# Changing a minibinder against a *Desulfomonile tiedjei* protein

The target is a putative DNA-binding protein with a PD1-like DNA-binding motif, from *Desulfomonile tiedjei*.

Target sequence: MSEPFFARLPKDADLLDSITGAFKERSISKASFTVIGAVEGAVLAYYDHQERTYKSKEFSGLMEITSCSGNVSFKDGQIFVHAHIILAGHDFQCYGGHLMQGAKIFAAELHGVPIPGETPERRFDDPTGLFLWAEK

Starting 82-residue minibinder: GKRIIEKARVTREELEKLLEKYKPYFSPAMFYALMGFVRQPSDQPYILENEKEAEGKTRYVEARLKPEGDLIDVKIEIEEKQ

Predicted complex (target, then binder):
Amino acid sequence: MSEPFFARLPKDADLLDSITGAFKERSISKASFTVIGAVEGAVLAYYDHQERTYKSKEFSGLMEITSCSGNVSFKDGQIFVHAHIILAGHDFQCYGGHLMQGAKIFAAELHGVPIPGETPERRFDDPTGLFLWAEK
Amino acid sequence: GKRIIEKARVTREELEKLLEKYKPYFSPAMFYALMGFVRQPSDQPYILENEKEAEGKTRYVEARLKPEGDLIDVKIEIEEKQ
Repeated sequence: MSEPFFARLPKDADLLDSITGAFKERSISKASFTVIGAVEGAVLAYYDHQERTYKSKEFSGLMEITSCSGNVSFKDGQIFVHAHIILAGHDFQCYGGHLMQGAKIFAAELHGVPIPGETPERRFDDPTGLFLWAEK
Repeated sequence: GKRIIEKARVTREELEKLLEKYKPYFSPAMFYALMGFVRQPSDQPYILENEKEAEGKTRYVEARLKPEGDLIDVKIEIEEKQ
């Protein structure tokens, strides 16, 4: 069984890709995690329930990662990272959403916690239009 | 003002070329996010937009990517106003 770990993610790399890479290089497919640090720029998404579409917005400038958490599971048989994040800008106003690619790391510290057992697989969930872990 | 509308139904390889064609209109973050569809295809529709002001002009950029089996429906809209 894998142990919980700390990882410093590389400056100037993409935040989401780096989180994913940290779990892939350790062969960990079932986990929870948190990240704190700072990014330069970000793309965050909000799921529109009516249109069943992720609507994304770009945020510019250096921002604090006040909160970033998520899980690791399978989608289409591959390690898949699902993360939500809250960023604070220079005026201390916060923006939050579903973390997308596009956030360049200034500094990022990951705490990963592997979870024992079979890794859940995301499947299409008709009531929501999202890919979620199967019920039961 | 100037307005560009691109609509296409493309493969992943064609999407890469299409995004490269419009790269000057995207911010680095926006371009990286859109290129994510080339490297890791999604089965979720996606809309990304940005609006910037520079030298008295406003630029609006929207990219909409909708997976359709092995293809992707793409709409890129760029509008510049004084």

The site centres on an exposed target strand, whose Tyr54 and Ser56 pair backbone to backbone with the binder's second strand. The binder's second helix faces the target's acidic Asp14, Asp17 and Glu58, while the following loop meets target Phe131.

All structures and binding effects described here are computed, not measured in a laboratory. Each design modifies the best so far, called the reference, and is compared with it.

## Ala29Leu + Tyr32Gln + Leu48Ile

In the binder's helix, Ala29 touches target Glu58 and Gly102, and Tyr32 hydrogen-bonds to target Asp17. Strand residue Leu48 meets target Val43, Ser56 and Lys57. Predicted binding is about unchanged, so the reference stays. Leu29 reaches target Gly41 and Ala42, Gln32 bonds to target Asp14, and Ile48 shifts to target Met100. Gains and losses may cancel.

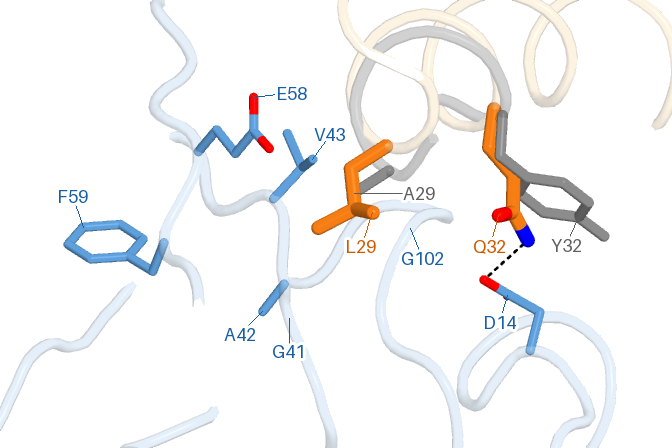
Ala29Leu + Tyr32Gln near target Asp14 and Glu58, with old side chains gray, new ones orange and target residues blue. In every panel, a dashed line is a polar contact in that particular model; only those that persist from model to model count as bonds in the text.

## Ala29Phe + Ala33Leu + Asp43Glu

Binder Ala29 rests against target Glu58, helix neighbour Ala33 grazes target Val43, and loop residue Asp43 touches target Phe131. This design is a far poorer predicted binder. It cannot be placed reliably on the target, so contacts offer no explanation.

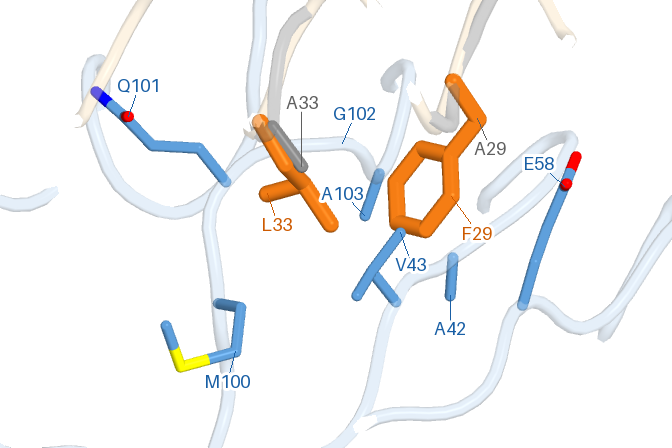
Ala29Phe + Ala33Leu overlaid on the reference pose, near target Val43 and Glu58.

## Ala29Arg + Pro41Gln

Binder Ala29 offers a methyl group to target Glu58 and Gly102, while loop residue Pro41 has no lasting partner. The pair is predicted to strengthen binding greatly and is carried forward. Arg29 lies along target Gly41, Ala42 and Val43, forms salt bridges with Glu40 and Glu58, and hydrogen-bonds to the Glu40 and Gly102 backbones. Gln41 remains unengaged, so arginine's reach and charge are the likelier cause, although neither change is tested alone.

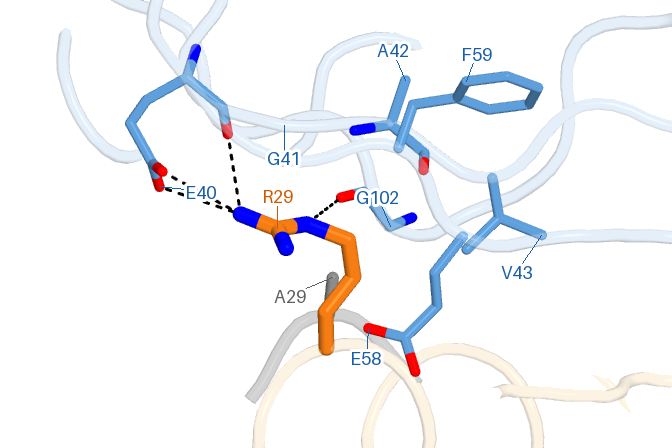
Ala29Arg beside target Glu40, Glu58 and Gly102.

## Ser27Leu + Gln44Val + Tyr46Arg

In the binder's loops, Ser27 hydrogen-bonds to target Glu58 and Gln44 meets target Tyr54 and Phe131. Strand residue Tyr46 touches target Ser56 and Met100. The changes are predicted to weaken binding. Val44 keeps its neighbours, but Arg46 shifts to target Tyr54, and neither Leu27 nor binder Asn50 bonds to target Glu58. Those lost bonds may contribute.

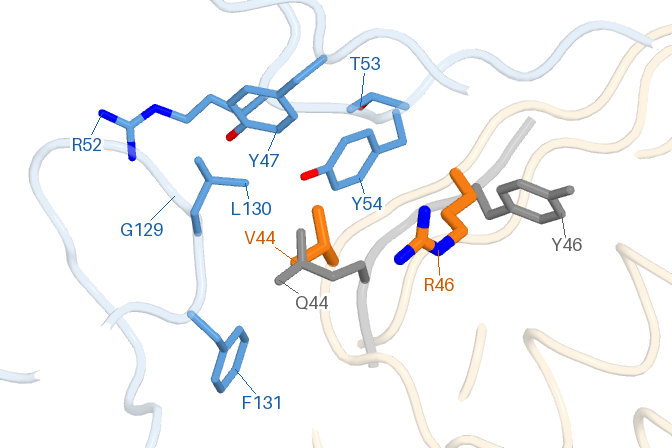
Gln44Val + Tyr46Arg near target Tyr54 and Phe131.

## Asn50Ser

Asn50, on the binder's pairing strand, touches and hydrogen-bonds to target Glu58. Serine gives a better predicted binder, which becomes the reference. The contacts are the same and do not explain the gain, though a shorter side chain may be easier to hold in place.

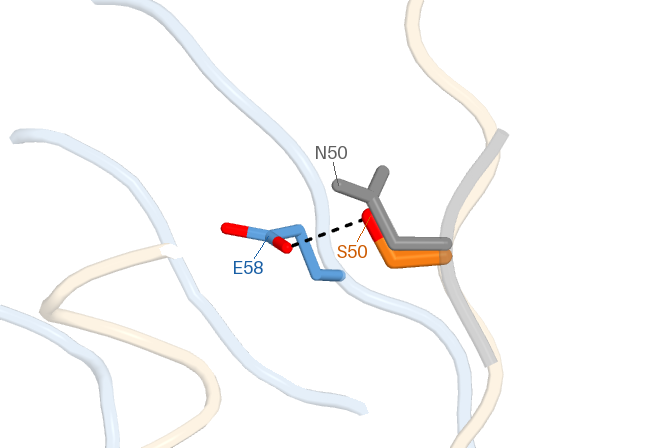
Asn50Ser beside target Glu58.

## Tyr32Thr + Lys66Arg

Binder Tyr32 touches target Asp14 and Gln101 and bonds to Asp17. Lys66, on the binder's third strand, has no steady partner. Predicted binding holds level, and neither change is kept. Thr32 retains only target Gln101, while Arg66 brushes target Glu51 and Thr53, suggesting that tyrosine's hydrogen bond is dispensable.

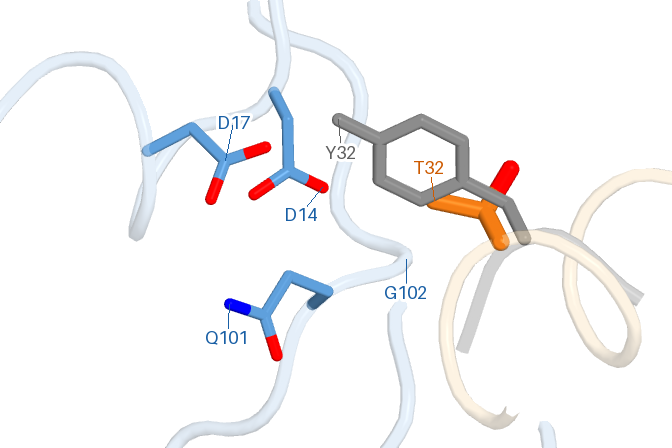
Tyr32Thr near target Asp14, Asp17 and Gln101.

## Tyr32Trp + Ala33Val + Gln40Arg

Binder Tyr32 bonds to target Asp17, which loop residue Gln40 skims, and Ala33 sits against target Val43. Predicted binding weakens sharply. Val33 keeps its contact, but Trp32 only grazes the surface, Arg40 finds no stable partner, and binder Arg39 loses its salt bridge to target Asp17. Despite new polar contacts elsewhere, the added bulk may unseat the helix.

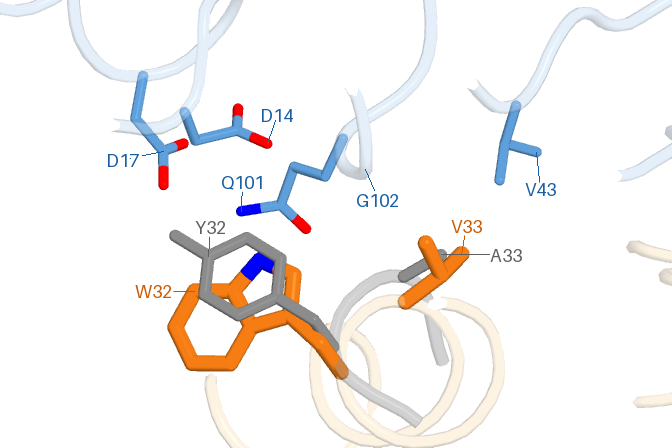
Tyr32Trp + Ala33Val near target Asp17, Val43 and Gln101.

## Asp43Arg

Binder Asp43 touches target Phe131 and lies near the similarly charged Asp76. Reversing its charge leaves predicted binding about the same, and the reference stands. Arg43 keeps the ring contact and forms a salt bridge with target Asp76, a pairing that water may screen.

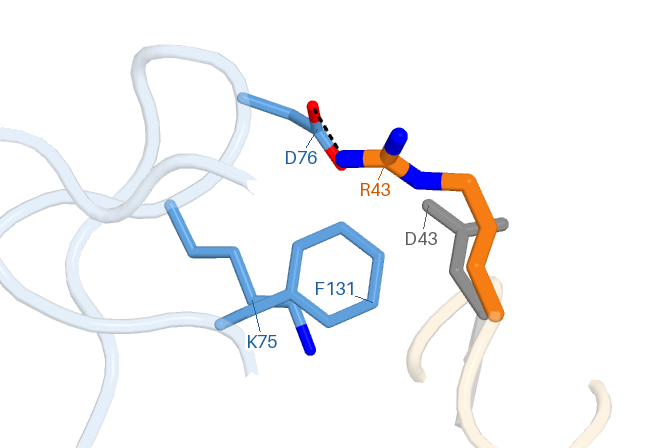
Asp43Arg beside target Lys75, Asp76 and Phe131.

## Arg29Lys + Asp43Ser + Gln44Glu

Binder Arg29 and Gln44 hydrogen-bond to the target backbone at Gly102 and Gly129 respectively, and Asp43 touches target Phe131. The result is a much poorer predicted binder. Lys29 still pairs with target Glu58 but loses Val43 and Gly102. Ser43 keeps its ring contact, while Glu44 trades target Gly129 for the Phe131 backbone and a Lys75 salt bridge. Charge pairing alone appears insufficient.

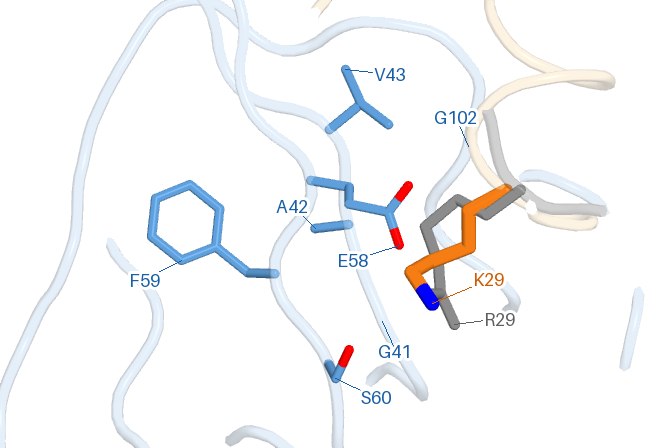
Arg29Lys near target Val43, Glu58 and Gly102.

## Ser42Asp + Glu49Pro + Ile78Val

Binder Glu49 makes backbone hydrogen bonds with target Ser56 and Glu58. Ser42 in the loop and Ile78 in the fourth strand have no persistent target contacts. Together the changes are predicted to strengthen binding, and all enter the reference. Pro49 gives up the backbone bonds and rests on target Ser56, Asp42 reaches target Phe80, and binder Met30 settles against target Val43 and Glu58. The new packing may outweigh the lost bonds, but no single change can be credited.

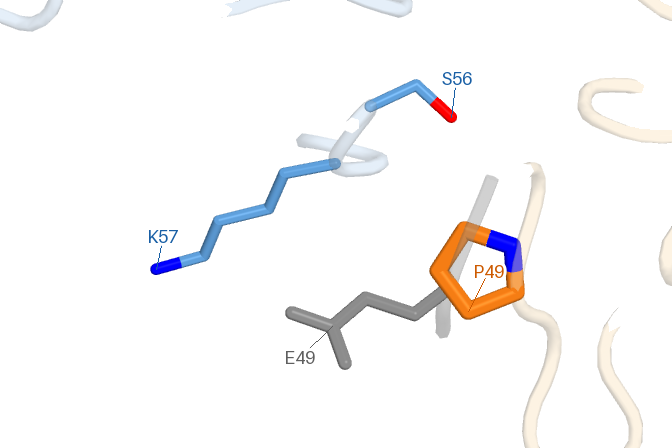
Glu49Pro beside target Ser56 and Lys57.

## Gln41Trp + Pro45Lys + Leu48Val

Binder Gln41 skims the target around Asp76 and Phe80, Pro45 pairs with the target's Tyr54 backbone, and Leu48 touches target Met100. Predicted binding falls steeply. No dependable bound arrangement emerges, leaving the cause unresolved.

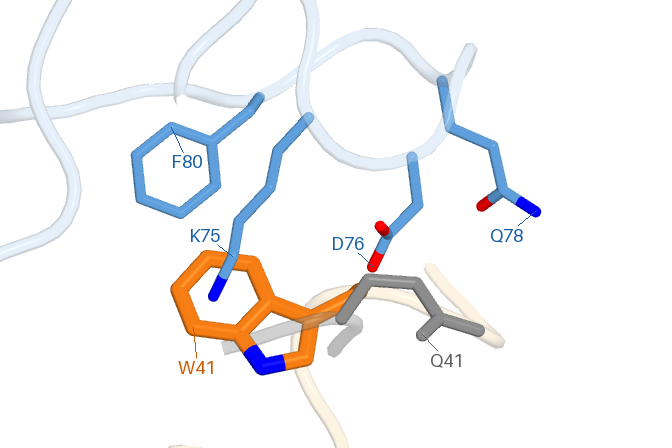
Gln41Trp near target Lys75, Asp76, Gln78 and Phe80.

## Ala33Tyr + Gln41Asp + Pro45Phe

Binder Ala33 meets target Val43, Gln41 lightly touches target Asp76, and Pro45 bonds to the target's Tyr54 backbone. This combination is predicted to weaken binding greatly. Tyr33 adds contacts with target Ser56 and Met100, while Asp41 stays peripheral. The backbone bond passes from binder position 45 to Tyr46, and binder Arg39 loses its salt bridge, suggesting that the interface has slipped.

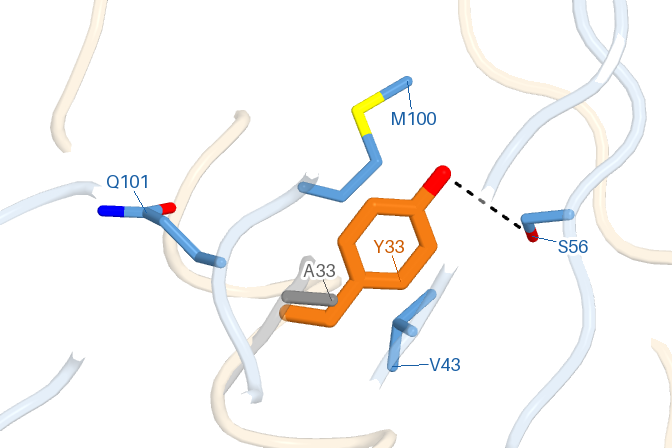
Ala33Tyr near target Val43, Ser56 and Met100.

## Arg29Met + Asp42Glu + Gln44Ile

Binder Arg29 bonds to target Glu58 and Gly102, Asp42 touches target Phe80, and Gln44 bonds to the target backbone at Gly129 and Phe131. A far poorer predicted binder results. Met29 preserves the packing without the polar bonds, while Glu42 and Ile44 lose steady contact. Losses in both helix and loop could contribute.

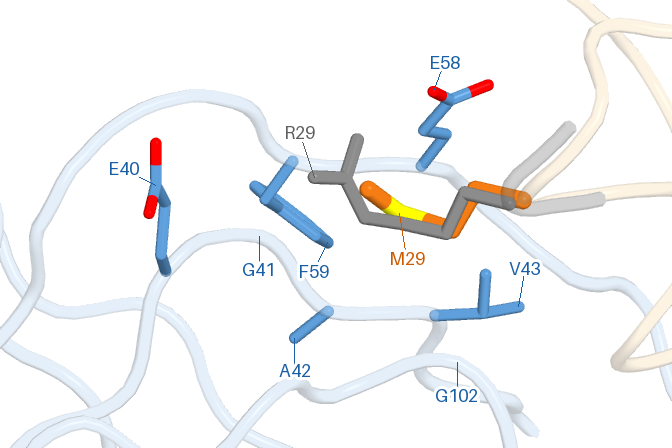
Arg29Met beside target Val43, Glu58 and Gly102.

## Arg29Lys + Ile47Met + Leu48Met

Binder Arg29 pairs with target Glu58. Along the strand, Ile47 lies against target Thr53 and Lys55, and Leu48 against target Met100. Binding is predicted to be much weaker. Lys29 keeps the bond to target Gly102 but lacks the salt bridge. Met47 preserves backbone pairing, while Met48 merely brushes target Ser56. Lysine seems unable to hold arginine's partners simultaneously, although the strand changes may also matter.

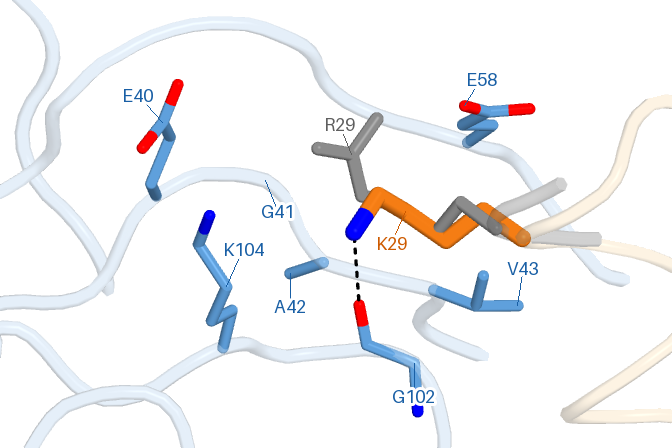
Arg29Lys near target Gly41, Glu58 and Gly102.

## Met30Arg + Arg39Ile

On the binder's helix, Met30 covers target Val43 and Glu58, and Arg39 forms a salt bridge with target Asp17. Replacing both is predicted to weaken binding greatly. Arg30 touches target Glu58 without a salt bridge, and Ile39 disengages. Lost hydrophobic packing, lost charge pairing or both may be responsible.

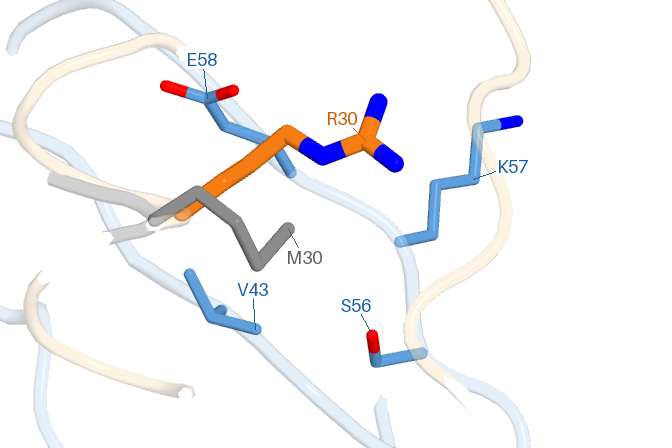
Met30Arg beside target Val43 and Glu58.

## Gln44Met

Binder Gln44 nestles among target Tyr54, Leu130 and Phe131, hydrogen-bonding to the Gly129 and Phe131 backbones. This change alone gives a far poorer predicted binder. Met44 only grazes target Met100, and binder Arg39 and Asp42 lose their partners. Methionine is similar in size but lacks the amide, so those hydrogen bonds probably anchor the loop.

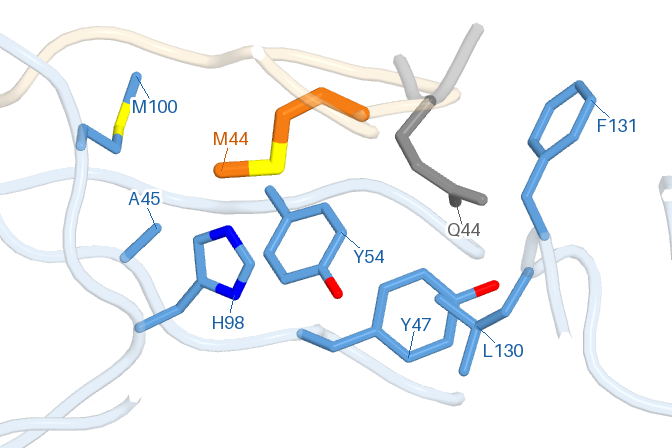
Gln44Met near target Tyr54, Met100, Leu130 and Phe131.

## The final design and the target's preferences

The best design carries Ala29Arg + Pro41Gln + Ser42Asp + Glu49Pro + Asn50Ser + Ile78Val. It is a far better predicted binder than the start, with a confidently modelled interface.

Final sequence: GKRIIEKARVTREELEKLLEKYKPYFSPRMFYALMGFVRQQDDQPYILPSEKEAEGKTRYVEARLKPEGDLIDVKIEVEEKQ

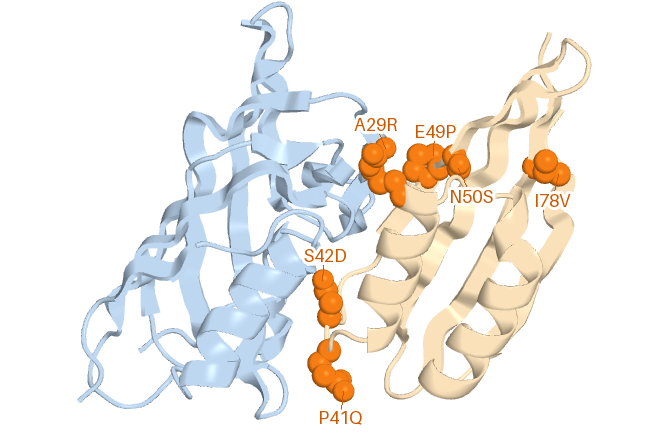
The final complex, with the target pale blue, the binder pale orange and side chains that differ from the start as orange spheres.

The predictions favor backbone pairing from binder Pro45 and Ile47 to target Tyr54 and Ser56, flanked by side chains that both pack and hydrogen-bond. Glutamine at binder position 44 has the most direct support. Arginine appears best at 29, where it holds target Glu58 and Gly102 together, and serine outperforms asparagine at 50.

Evidence from combined changes more tentatively favors a binder with polar Ser27, small Ala33, positive Arg39, aromatic Tyr46 and hydrophobic Met30 and Leu48. Binder positions 32 and 43 tolerate some variation, and 49 accepts proline.

The predictions argue against hydrophobic replacements at 44 and, less directly, against lysine or methionine in place of Arg29 and extra bulk at 33. An added salt bridge does not by itself guarantee stronger predicted binding.